# Fitting a minibinder to a DDX55 helicase domain

The surface this binder covers is made of two loops and the helical stretches that follow them, with charged side chains lying beside a patch of aromatic ones. It belongs to the helicase C-terminal domain of the probable ATP-dependent RNA helicase DDX55 homolog from Caenorhabditis briggsae. Every structure and binding outcome here is a computer prediction, with no experimental measurement behind it.

The target: TLKNYFVECPADEKTSVCLEFIRQRTDKKVLIFFPSCNSVRYFHKIFERCLTKRPLFAVHGKCSNPHRAAQIKAFSESTNGVMISTDVMARGIDITDIDWVIQYDLPKHSSWFVHRAGRTARCGRDGNALILIATEQLAYVSFLDNHEKVKLEEVKVPTSTSR

The 76-residue starting binder: DEDEDEDEDEGRYNIIIRALLRLLLQKGYVNEKQYKWLLEHFGSDDDEESLKEAIGVAQSYGISDEEIQYLISQVQ

Computed backbone of the complex, before any changes:
């Protein structure tokens, strides 16, 4: 069964919210979608420094095929790895034990929300999907319910300005 | 491809989409930040799926079906 969630936050707080969400789920395998190869490269450096005791993997369309295959294999074999990726991971990847899919930002078309979320809850397993919604985009939540028949529950992710 | 309507409808979806986004701003359903992301997201689209999505998002901001139908009638 797939459960869908959103978190509303200012756009400049998305990184800290995403990291805190992941830190609270230490035993979960997580796949995060970013909009571009440059975003993956940028956030890979940030996540390396912020998730120091957790396997971290990165793929995008400009990776060499051997590198992409190696990253996918290592992620698949991990129990609590975090993969950051572009839509190269949205279809055609057979990993059955992803616990959480996180969409860092909106996909171009709402049908890609479904494709991305479908990387979890595979082969009879339960799965969870989260999308980060900037405050100005909040109406998108209602739109997904109406257009894609995807009901999203709000989750709160406390963030600490002192940490 | 004798009865394909796709060539005759080029640009019409985009015209409606952009008019809808302008109406949302003019009527106060969205502020300038919301309008900017809507333009960025929908503003170059020109197909039926994109129009349906734009209408759906507009309704989520509170514009009525009546306002939308009036807008469409003025464009067509």
């Amino acid at each position: 069964t797939l459960k869908n969630y959103f978190v509303e936050c200012p756009a400049d707080e998305k990184t800290s919210v995403c990291l805190e969400f992941i830190r609270q789920r230490t035993d979960k395998k997580v796949l995060i979608f970013f909009p571009s190869c440059n975003s993956v490269r940028y956030f890979h450096k940030i996540f390396e420094r912020c998730l120091t005791k957790r396997p971290l993997f990165a793929v995008h369309g400009k990776c060499s095929n051997p590198h992409r295959a190696a990253q996918i294999k290592a992620f698949s074999e991990s129990t609590n790895g975090v993969m950051i990726s572009t839509d190269v991971m949205a279809r055609g990847i057979d990993i059955t034990d992803i616990d959480w899919v996180i969409q860092y930002d909106l996909p171009k078309h709402s049908s890609w929300f479904v494709h991305r979320a479908g990387r979890t809850a595979r082969c009879g397993r339960d799965g969870n999907a989260l999308i980060l919604i900037a405050t100005e985009q909040l109406a998108y939540v209602s739109f997904l319910d109406n257009h894609e028949k995807v009901k999203l529950e709000e989750v709160k992710v406390p963030t600490s300005t002192s940490r | 491809d004798e009865d394909e309507d796709e060539d005759e409808d080029e640009g019409r979806y985009n015209i409606i989409i952009r008019a809808l986004l302008r109406l949302l701003l003019q009527k106060g359903y969205v502020n300038e930040k919301q309008y900017k992301w809507l333009l960025e997201h929908f503003g170059s689209d020109d197909d039926e799926e994109s129009l349906k999505e734009a209408i759906g998002v507009a309704q989520s901001y509170g514009i009525s079906d009546e306002e939308i139908q009036y807008l469409i009638s003025q464009v067509q």

The binder's helix 2 lies against the target's L106, K108, E136 and Q137, while its helix 3 runs past the target's S110, A139, F143 and H147. Each mutant is built on the incumbent, the best design so far, and compared with it. Changes always refer to the binder.

## Helix 3 and the loop before it

G56P/S60G alters two helix 3 positions: G56 grazes the target's F143, while S60 rests on A139 and hydrogen-bonds to the F143 backbone. In this mutant, predicted recognition of the target is poorer than in the incumbent. No reliable pose emerges. Proline interrupts a helix's backbone hydrogen bonds and glycine loosens it, so either could unsettle helix 3.

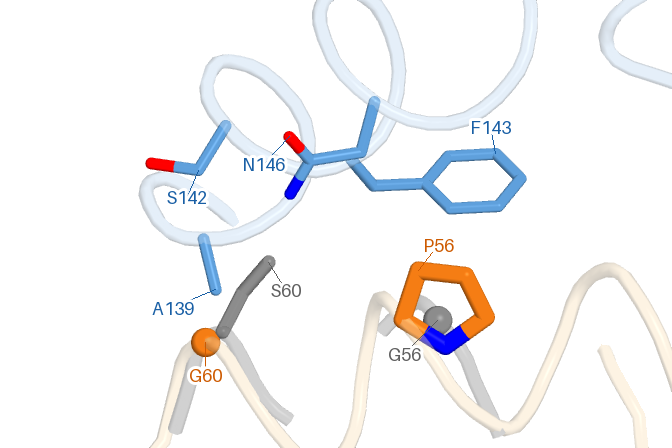
G56P and S60G, laid onto the incumbent's pose near the target's A139 and F143, with old side chains gray, new ones orange and target residues blue. In every panel, a dashed line is a polar contact in that particular model; the description keeps to bonds found in a majority of the models.

E53T/Y61I replaces E53, which hydrogen-bonds to the target's S110 and leans on F143, and Y61, which lies on A139 and bonds to the E136 backbone. If these changes are made, binding is likely to be poorer. The complex cannot be modelled with confidence. Threonine has less reach than glutamate and isoleucine lacks tyrosine's hydroxyl, so both bonds may be out of range.

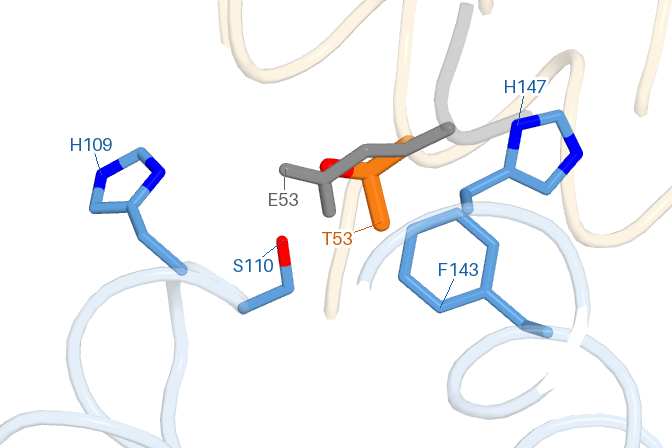
E53T beside the target's H109, S110 and F143.

D45P/K52Q changes the loop residue D45, salt-bridged to the target's K108, and K52, which rests against H147. With the pair in place, the target is predicted to be engaged worse than by the incumbent. The placement is again uncertain. Proline cannot form the salt bridge and restricts the loop, though glutamine may share the blame.

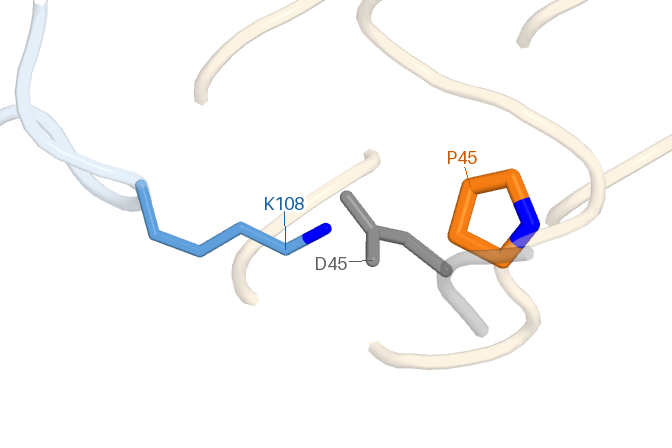
D45P beside the target's K108.

E48K/S60G reverses the charge of a helix 3 residue with no lasting target contact and removes the serine side chain that sits on A139. Once these are introduced, the modelled interaction weakens. No dependable pose appears. Glycine at 60 is shared with the first mutant, which casts suspicion on it, although an added positive charge might also be unwelcome near the target's K108.

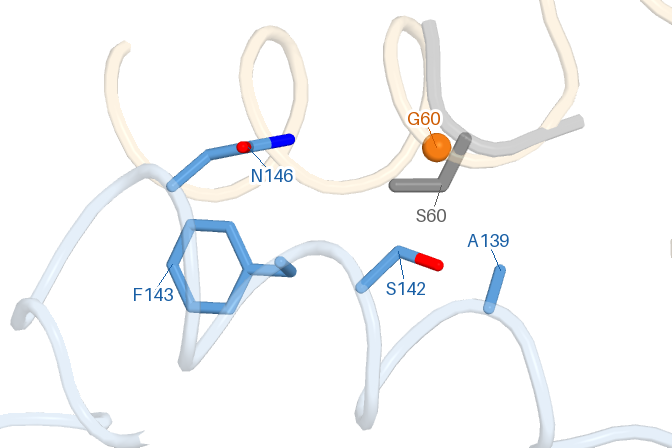
S60G near the target's A139, S142 and F143.

K52D/G56S swaps the lysine against the target's H147 for a short acid and adds a side chain where glycine skims F143. Set against the incumbent, its predicted binding is inferior. With no trustworthy pose, the cause is open: aspartate may fall short of H147, or serine may crowd F143.

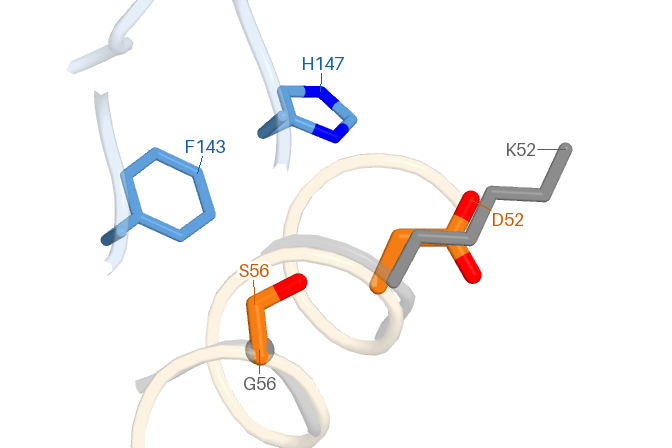
K52D and G56S near the target's F143 and H147.

E8V/S60A changes a glutamate in the acidic N-terminal stretch, which has no steady hold on the target, and the serine that bonds to the F143 backbone. Predicted recognition is greatly improved, and this mutant becomes the incumbent. A60 sits on both A139 and F143, and the binder's E49 and E53 pick up the target's H109, by packing and by a hydrogen bond respectively. Alanine favors helices and suits a nonpolar patch, making it the likelier contributor, since V8 still makes no steady contact. Neither change is tested alone.

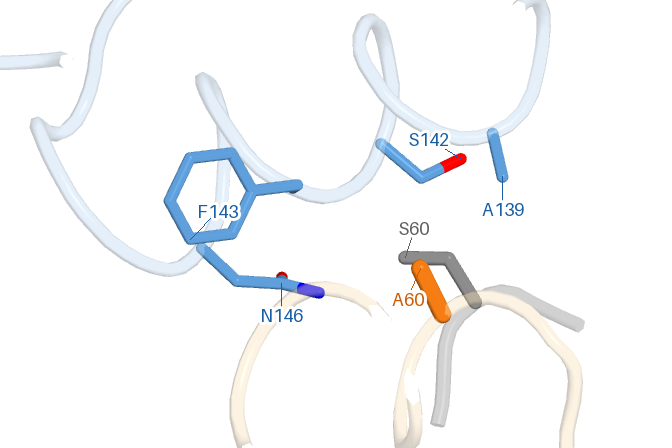
S60A against the target's A139 and F143.

## Both helices and the target's loops

K33R/H41F moves to helix 2. K33 only brushes the target's E136, whereas H41 lies on L106 and K108 and hydrogen-bonds to K108 through both its backbone and its ring. If these changes are made, binding is likely to be much poorer. R33 gains a salt bridge to E136 and F41 keeps the packing, but the ring's bond to the K108 backbone disappears, as does the binder's E53 bond to H109. Phenylalanine may copy histidine's shape while missing the polar atom this site needs.

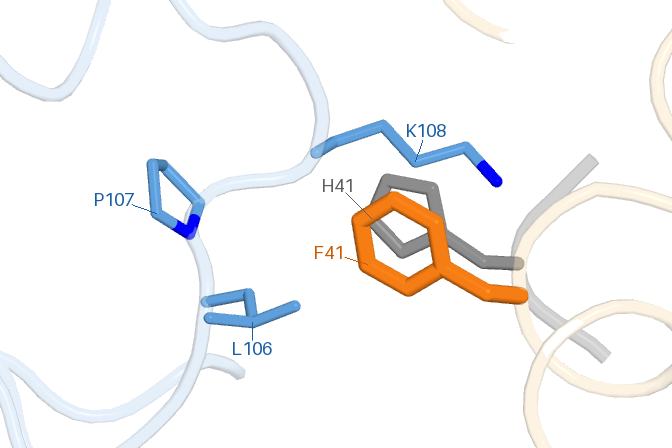
H41F beside the target's L106, P107 and K108.

W37T/E53Y replaces the tryptophan spanning the target's L106, E136 and Q137, along with the glutamate that bonds to H109 and S110. With both in place, the target is expected to be engaged far worse. There is no convincing pose. Threonine cannot cover the area of an indole ring, and tyrosine may be too bulky for the polar site at 53.

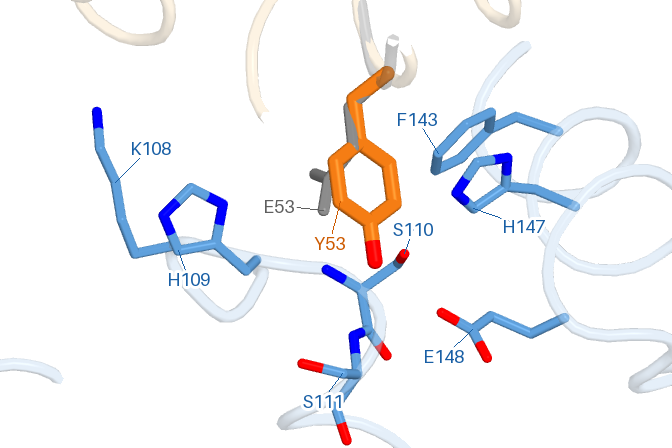
E53Y, laid onto the incumbent's pose, near the target's H109, S110 and F143.

K33R/V57L lengthens the residue at the edge of E136 and enlarges the helix 3 valine resting on F143. Once these are introduced, the predicted interaction weakens sharply. R33 pairs with E136 and L57 reaches Y140 as well as F143, yet the binder's H41 loses L106 and its bond to the K108 backbone, and E53 loses its bond to H109. The new side chains may shift the binder enough to cost more than they add.

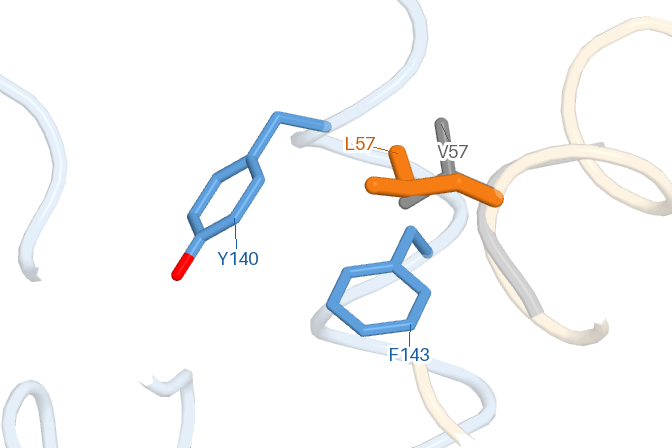
V57L against the target's Y140 and F143.

K33N/E53D shortens both the lysine grazing E136 and the glutamate that touches H109, S110 and F143. Compared with the incumbent, its computed binding is far inferior. N33 remains marginal, and D53 keeps S110 and F143 but gives up H109, while the binder's E49 gains a bond to S111. The charge at 53 is unchanged, which suggests that reach matters there.

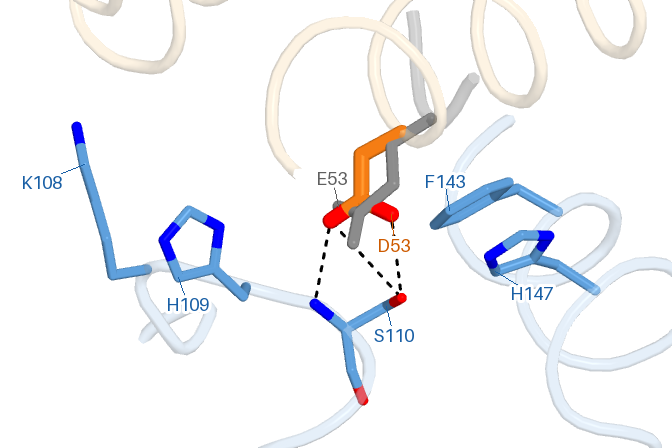
E53D near the target's H109, S110 and F143.

## The edges of the interface

E49H/K52N changes two helix 3 residues: E49 lies against the target's H109, and K52 now only skims H147. In this mutant, predicted recognition is poorer. H49 still meets H109, N52 makes no lasting contact, and the binder's E53 loses its bond to H109. An acid may be a better neighbor for that histidine than a second histidine is.

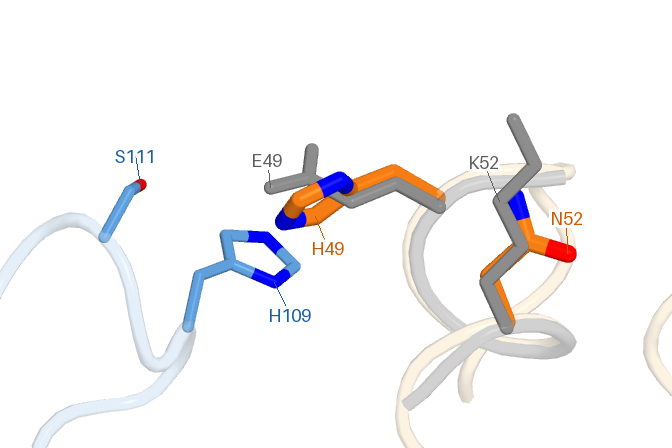
E49H and K52N, with the target's H109 and S111.

H41F/G56S takes the histidine bonded to the target's K108 and the glycine beside F143. If both changes are made, binding is likely to be much poorer. The model settles on no reliable arrangement. Each change has appeared in an earlier unfavorable pair, so the lost polar ring, crowding at 56, or both could be responsible.

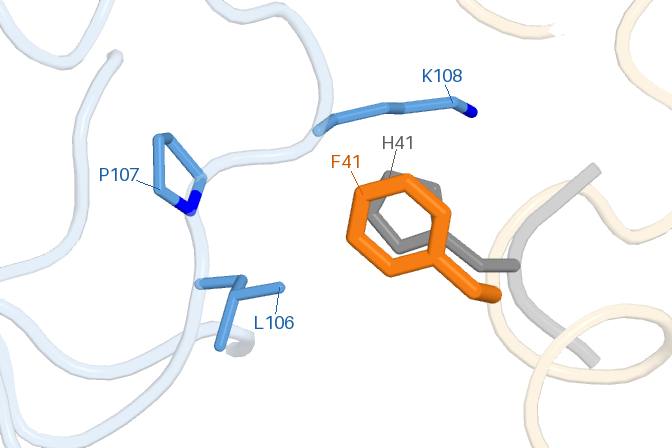
H41F near the target's L106 and K108.

D47T/Y61L alters a loop aspartate that just reaches the target's H109 and the tyrosine that covers A139 and bonds to the E136 backbone. With these in place, the target is predicted to be engaged far worse. T47 drops out of contact, and L61 merely brushes A139. The binder's W37 and F42 now meet Y140, but H41 leaves L106, E53 loses its H109 bond, and A60 trades A139 for S142. The binder appears to reseat itself, perhaps for want of the tyrosine ring.

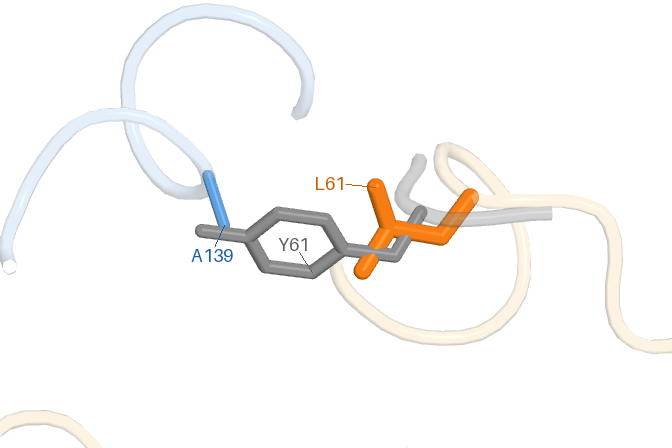
Y61L beside the target's A139, with the old binder laid onto the new pose.

K33E/W37F puts an acid where lysine brushes the target's E136 and shrinks the ring lying across L106, E136 and Q137. Once the pair is introduced, the modelled interaction weakens greatly. No pose is credible. E33 could repel E136, while phenylalanine covers less surface than tryptophan and lacks its hydrogen-bond donor.

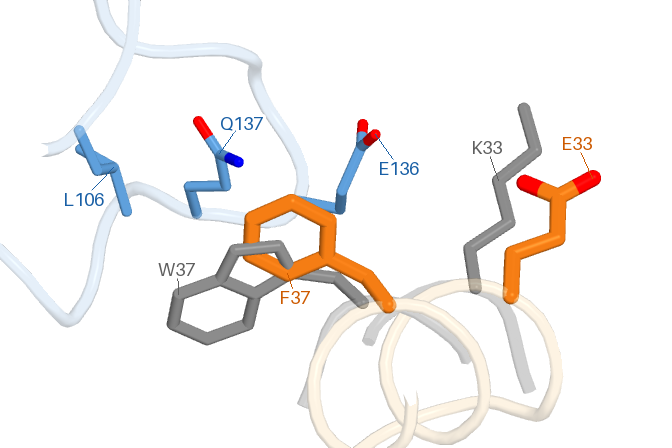
K33E and W37F, laid onto the incumbent's pose, near the target's L106, E136 and Q137.

## The F143 patch and the K108 loop

V57M/A60T enlarges two helix 3 residues, the valine on the target's F143 and the alanine on A139 and F143. Set against the incumbent, its predicted binding is superior, so both changes carry forward. M57 spreads over A139, Y140 and F143, and T60 adds S142. The binder's E49 gains a bond to S111, although E53 loses its bond to the S110 side chain and Y61 its bond to the E136 backbone. Fuller packing probably outweighs those losses, with flexible methionine perhaps fitting where branched leucine does not. The credit belongs to the pair.

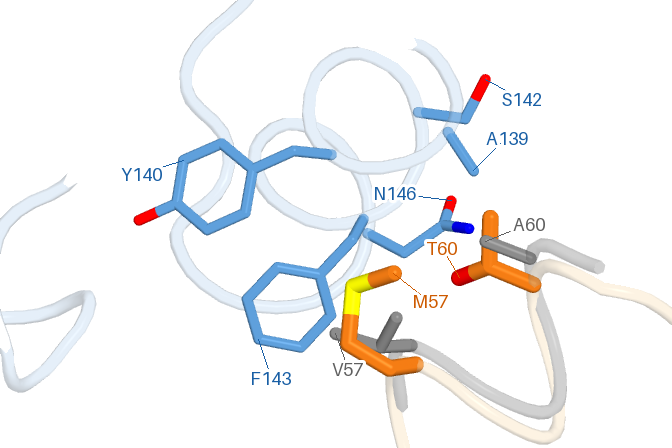
V57M and A60T against the target's A139, Y140, S142 and F143.

K33R/H41F returns on this new background, where K33 still skims E136 and H41 still bonds to K108. Predicted recognition is poorer than in the incumbent. R33 makes no salt bridge this time, and F41 again lacks the bond to the K108 backbone. The binder's E53 exchanges its H109 bond for one to S110, E49 lets go of S111, and T60 leaves F143. The repeat is consistent with a need for histidine's polar ring.

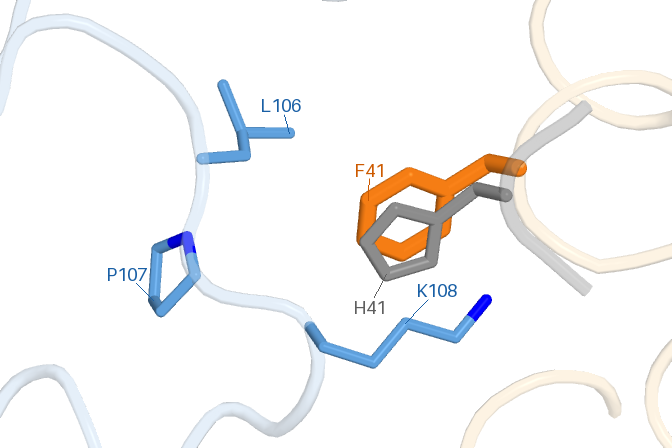
H41F on the new background, beside the target's L106 and K108.

H41V/E53N removes the ring lying on L106 and K108 and shortens and neutralizes the glutamate bonded to H109. If these changes are made, binding is likely to be poorer. V41 retains only its own backbone's bond to K108, and N53 holds S110 and F143 but not H109. The binder's D47, E49 and S50 all form bonds to H109 instead, which apparently cannot make up for what is lost.

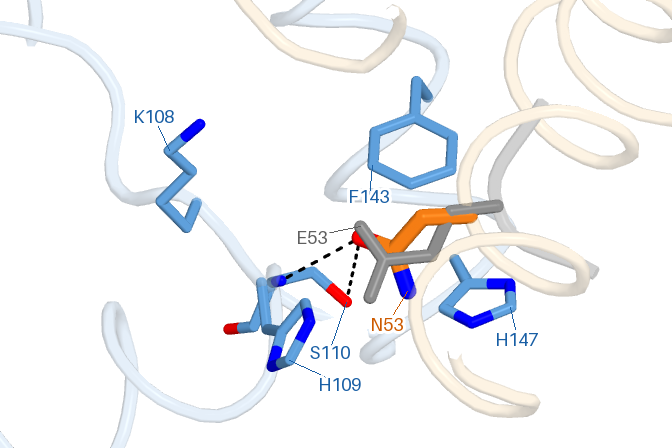
E53N near the target's H109, S110 and F143.

H41A/E49L trims the same histidine to a methyl group and replaces the glutamate that lies on H109 and bonds to S111. With both in place, the target is expected to be engaged far worse. A41 hardly reaches K108, and L49 keeps H109 but cannot bond to S111. The binder's W37 loses its bond to the E136 backbone, and E53 switches its H109 bond to S110. Stripping polar groups from both positions probably loosens the hold on this region.

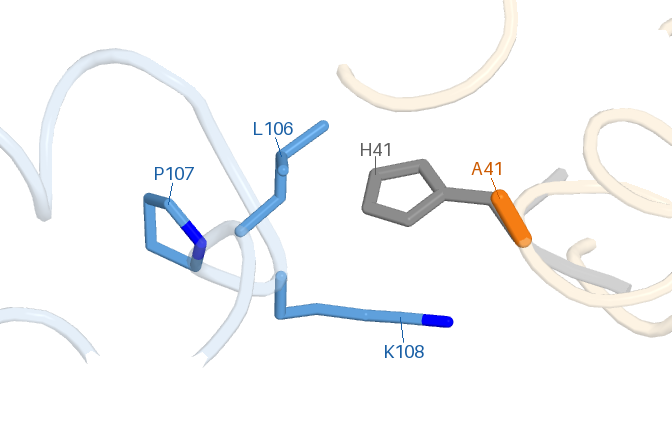
H41A beside the target's L106 and K108.

D45Q/M57L neutralizes the partner of the target's K108 and replaces the methionine covering A139, Y140 and F143. Once these are introduced, the predicted interaction weakens markedly. Q45 touches K108 and bonds to H109, but the salt bridge is gone, and L57 meets only F143. The binder's W37 and H41 also lose their bonds to the target's backbone. Lost charge pairing and reduced packing are both plausible causes.

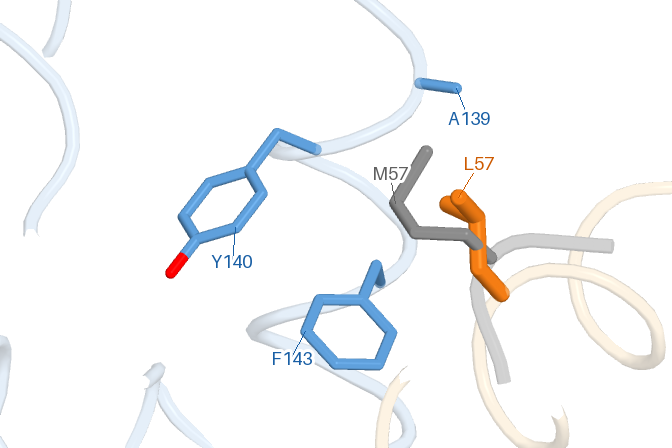
M57L near the target's A139, Y140 and F143.

## What this surface wants

The best design is the V57M/A60T mutant, which differs from the start by E8V/V57M/S60T. Its interface is modelled with confidence, and its predicted binding is far better than the starting binder's.

Its sequence: DEDEDEDVDEGRYNIIIRALLRLLLQKGYVNEKQYKWLLEHFGSDDDEESLKEAIGMAQTYGISDEEIQYLISQVQ

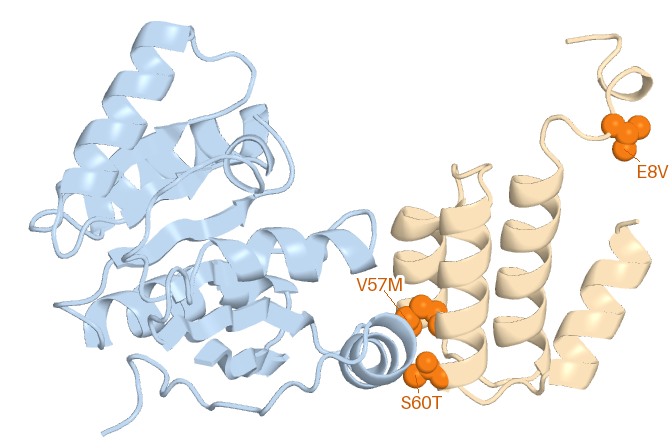
The final complex, with the target pale blue, the binder pale orange and the side chains that differ from the start as orange spheres.

Because the changes come in pairs, preferences at single positions remain inferences. On helix 3, the predictions favor filling the target's A139, Y140 and F143 patch with a long, flexible nonpolar side chain at 57 and a compact one at 60, best seen with methionine and threonine. They also favor keeping the Y61 ring over A139, and glutamates at 49 and 53 to reach H109, S110 and S111.

On helix 2 and the following loop, they favor the broad ring of W37 across the target's L106, E136 and Q137, with Q34 alongside, a histidine at 41 that can both pack and bond to the K108 backbone, and an acid at 45 to pair with K108.

The predictions argue against proline or added glycine in helix 3, a side chain at 56, leucine at 57, shorter or aromatic residues at 53, and nonpolar replacements for H41. An extra salt bridge from position 33 brings no predicted gain in mutants that also give up central hydrogen bonds. What the models favor is fuller packing around F143 while the polar hold on K108 and H109 stays intact.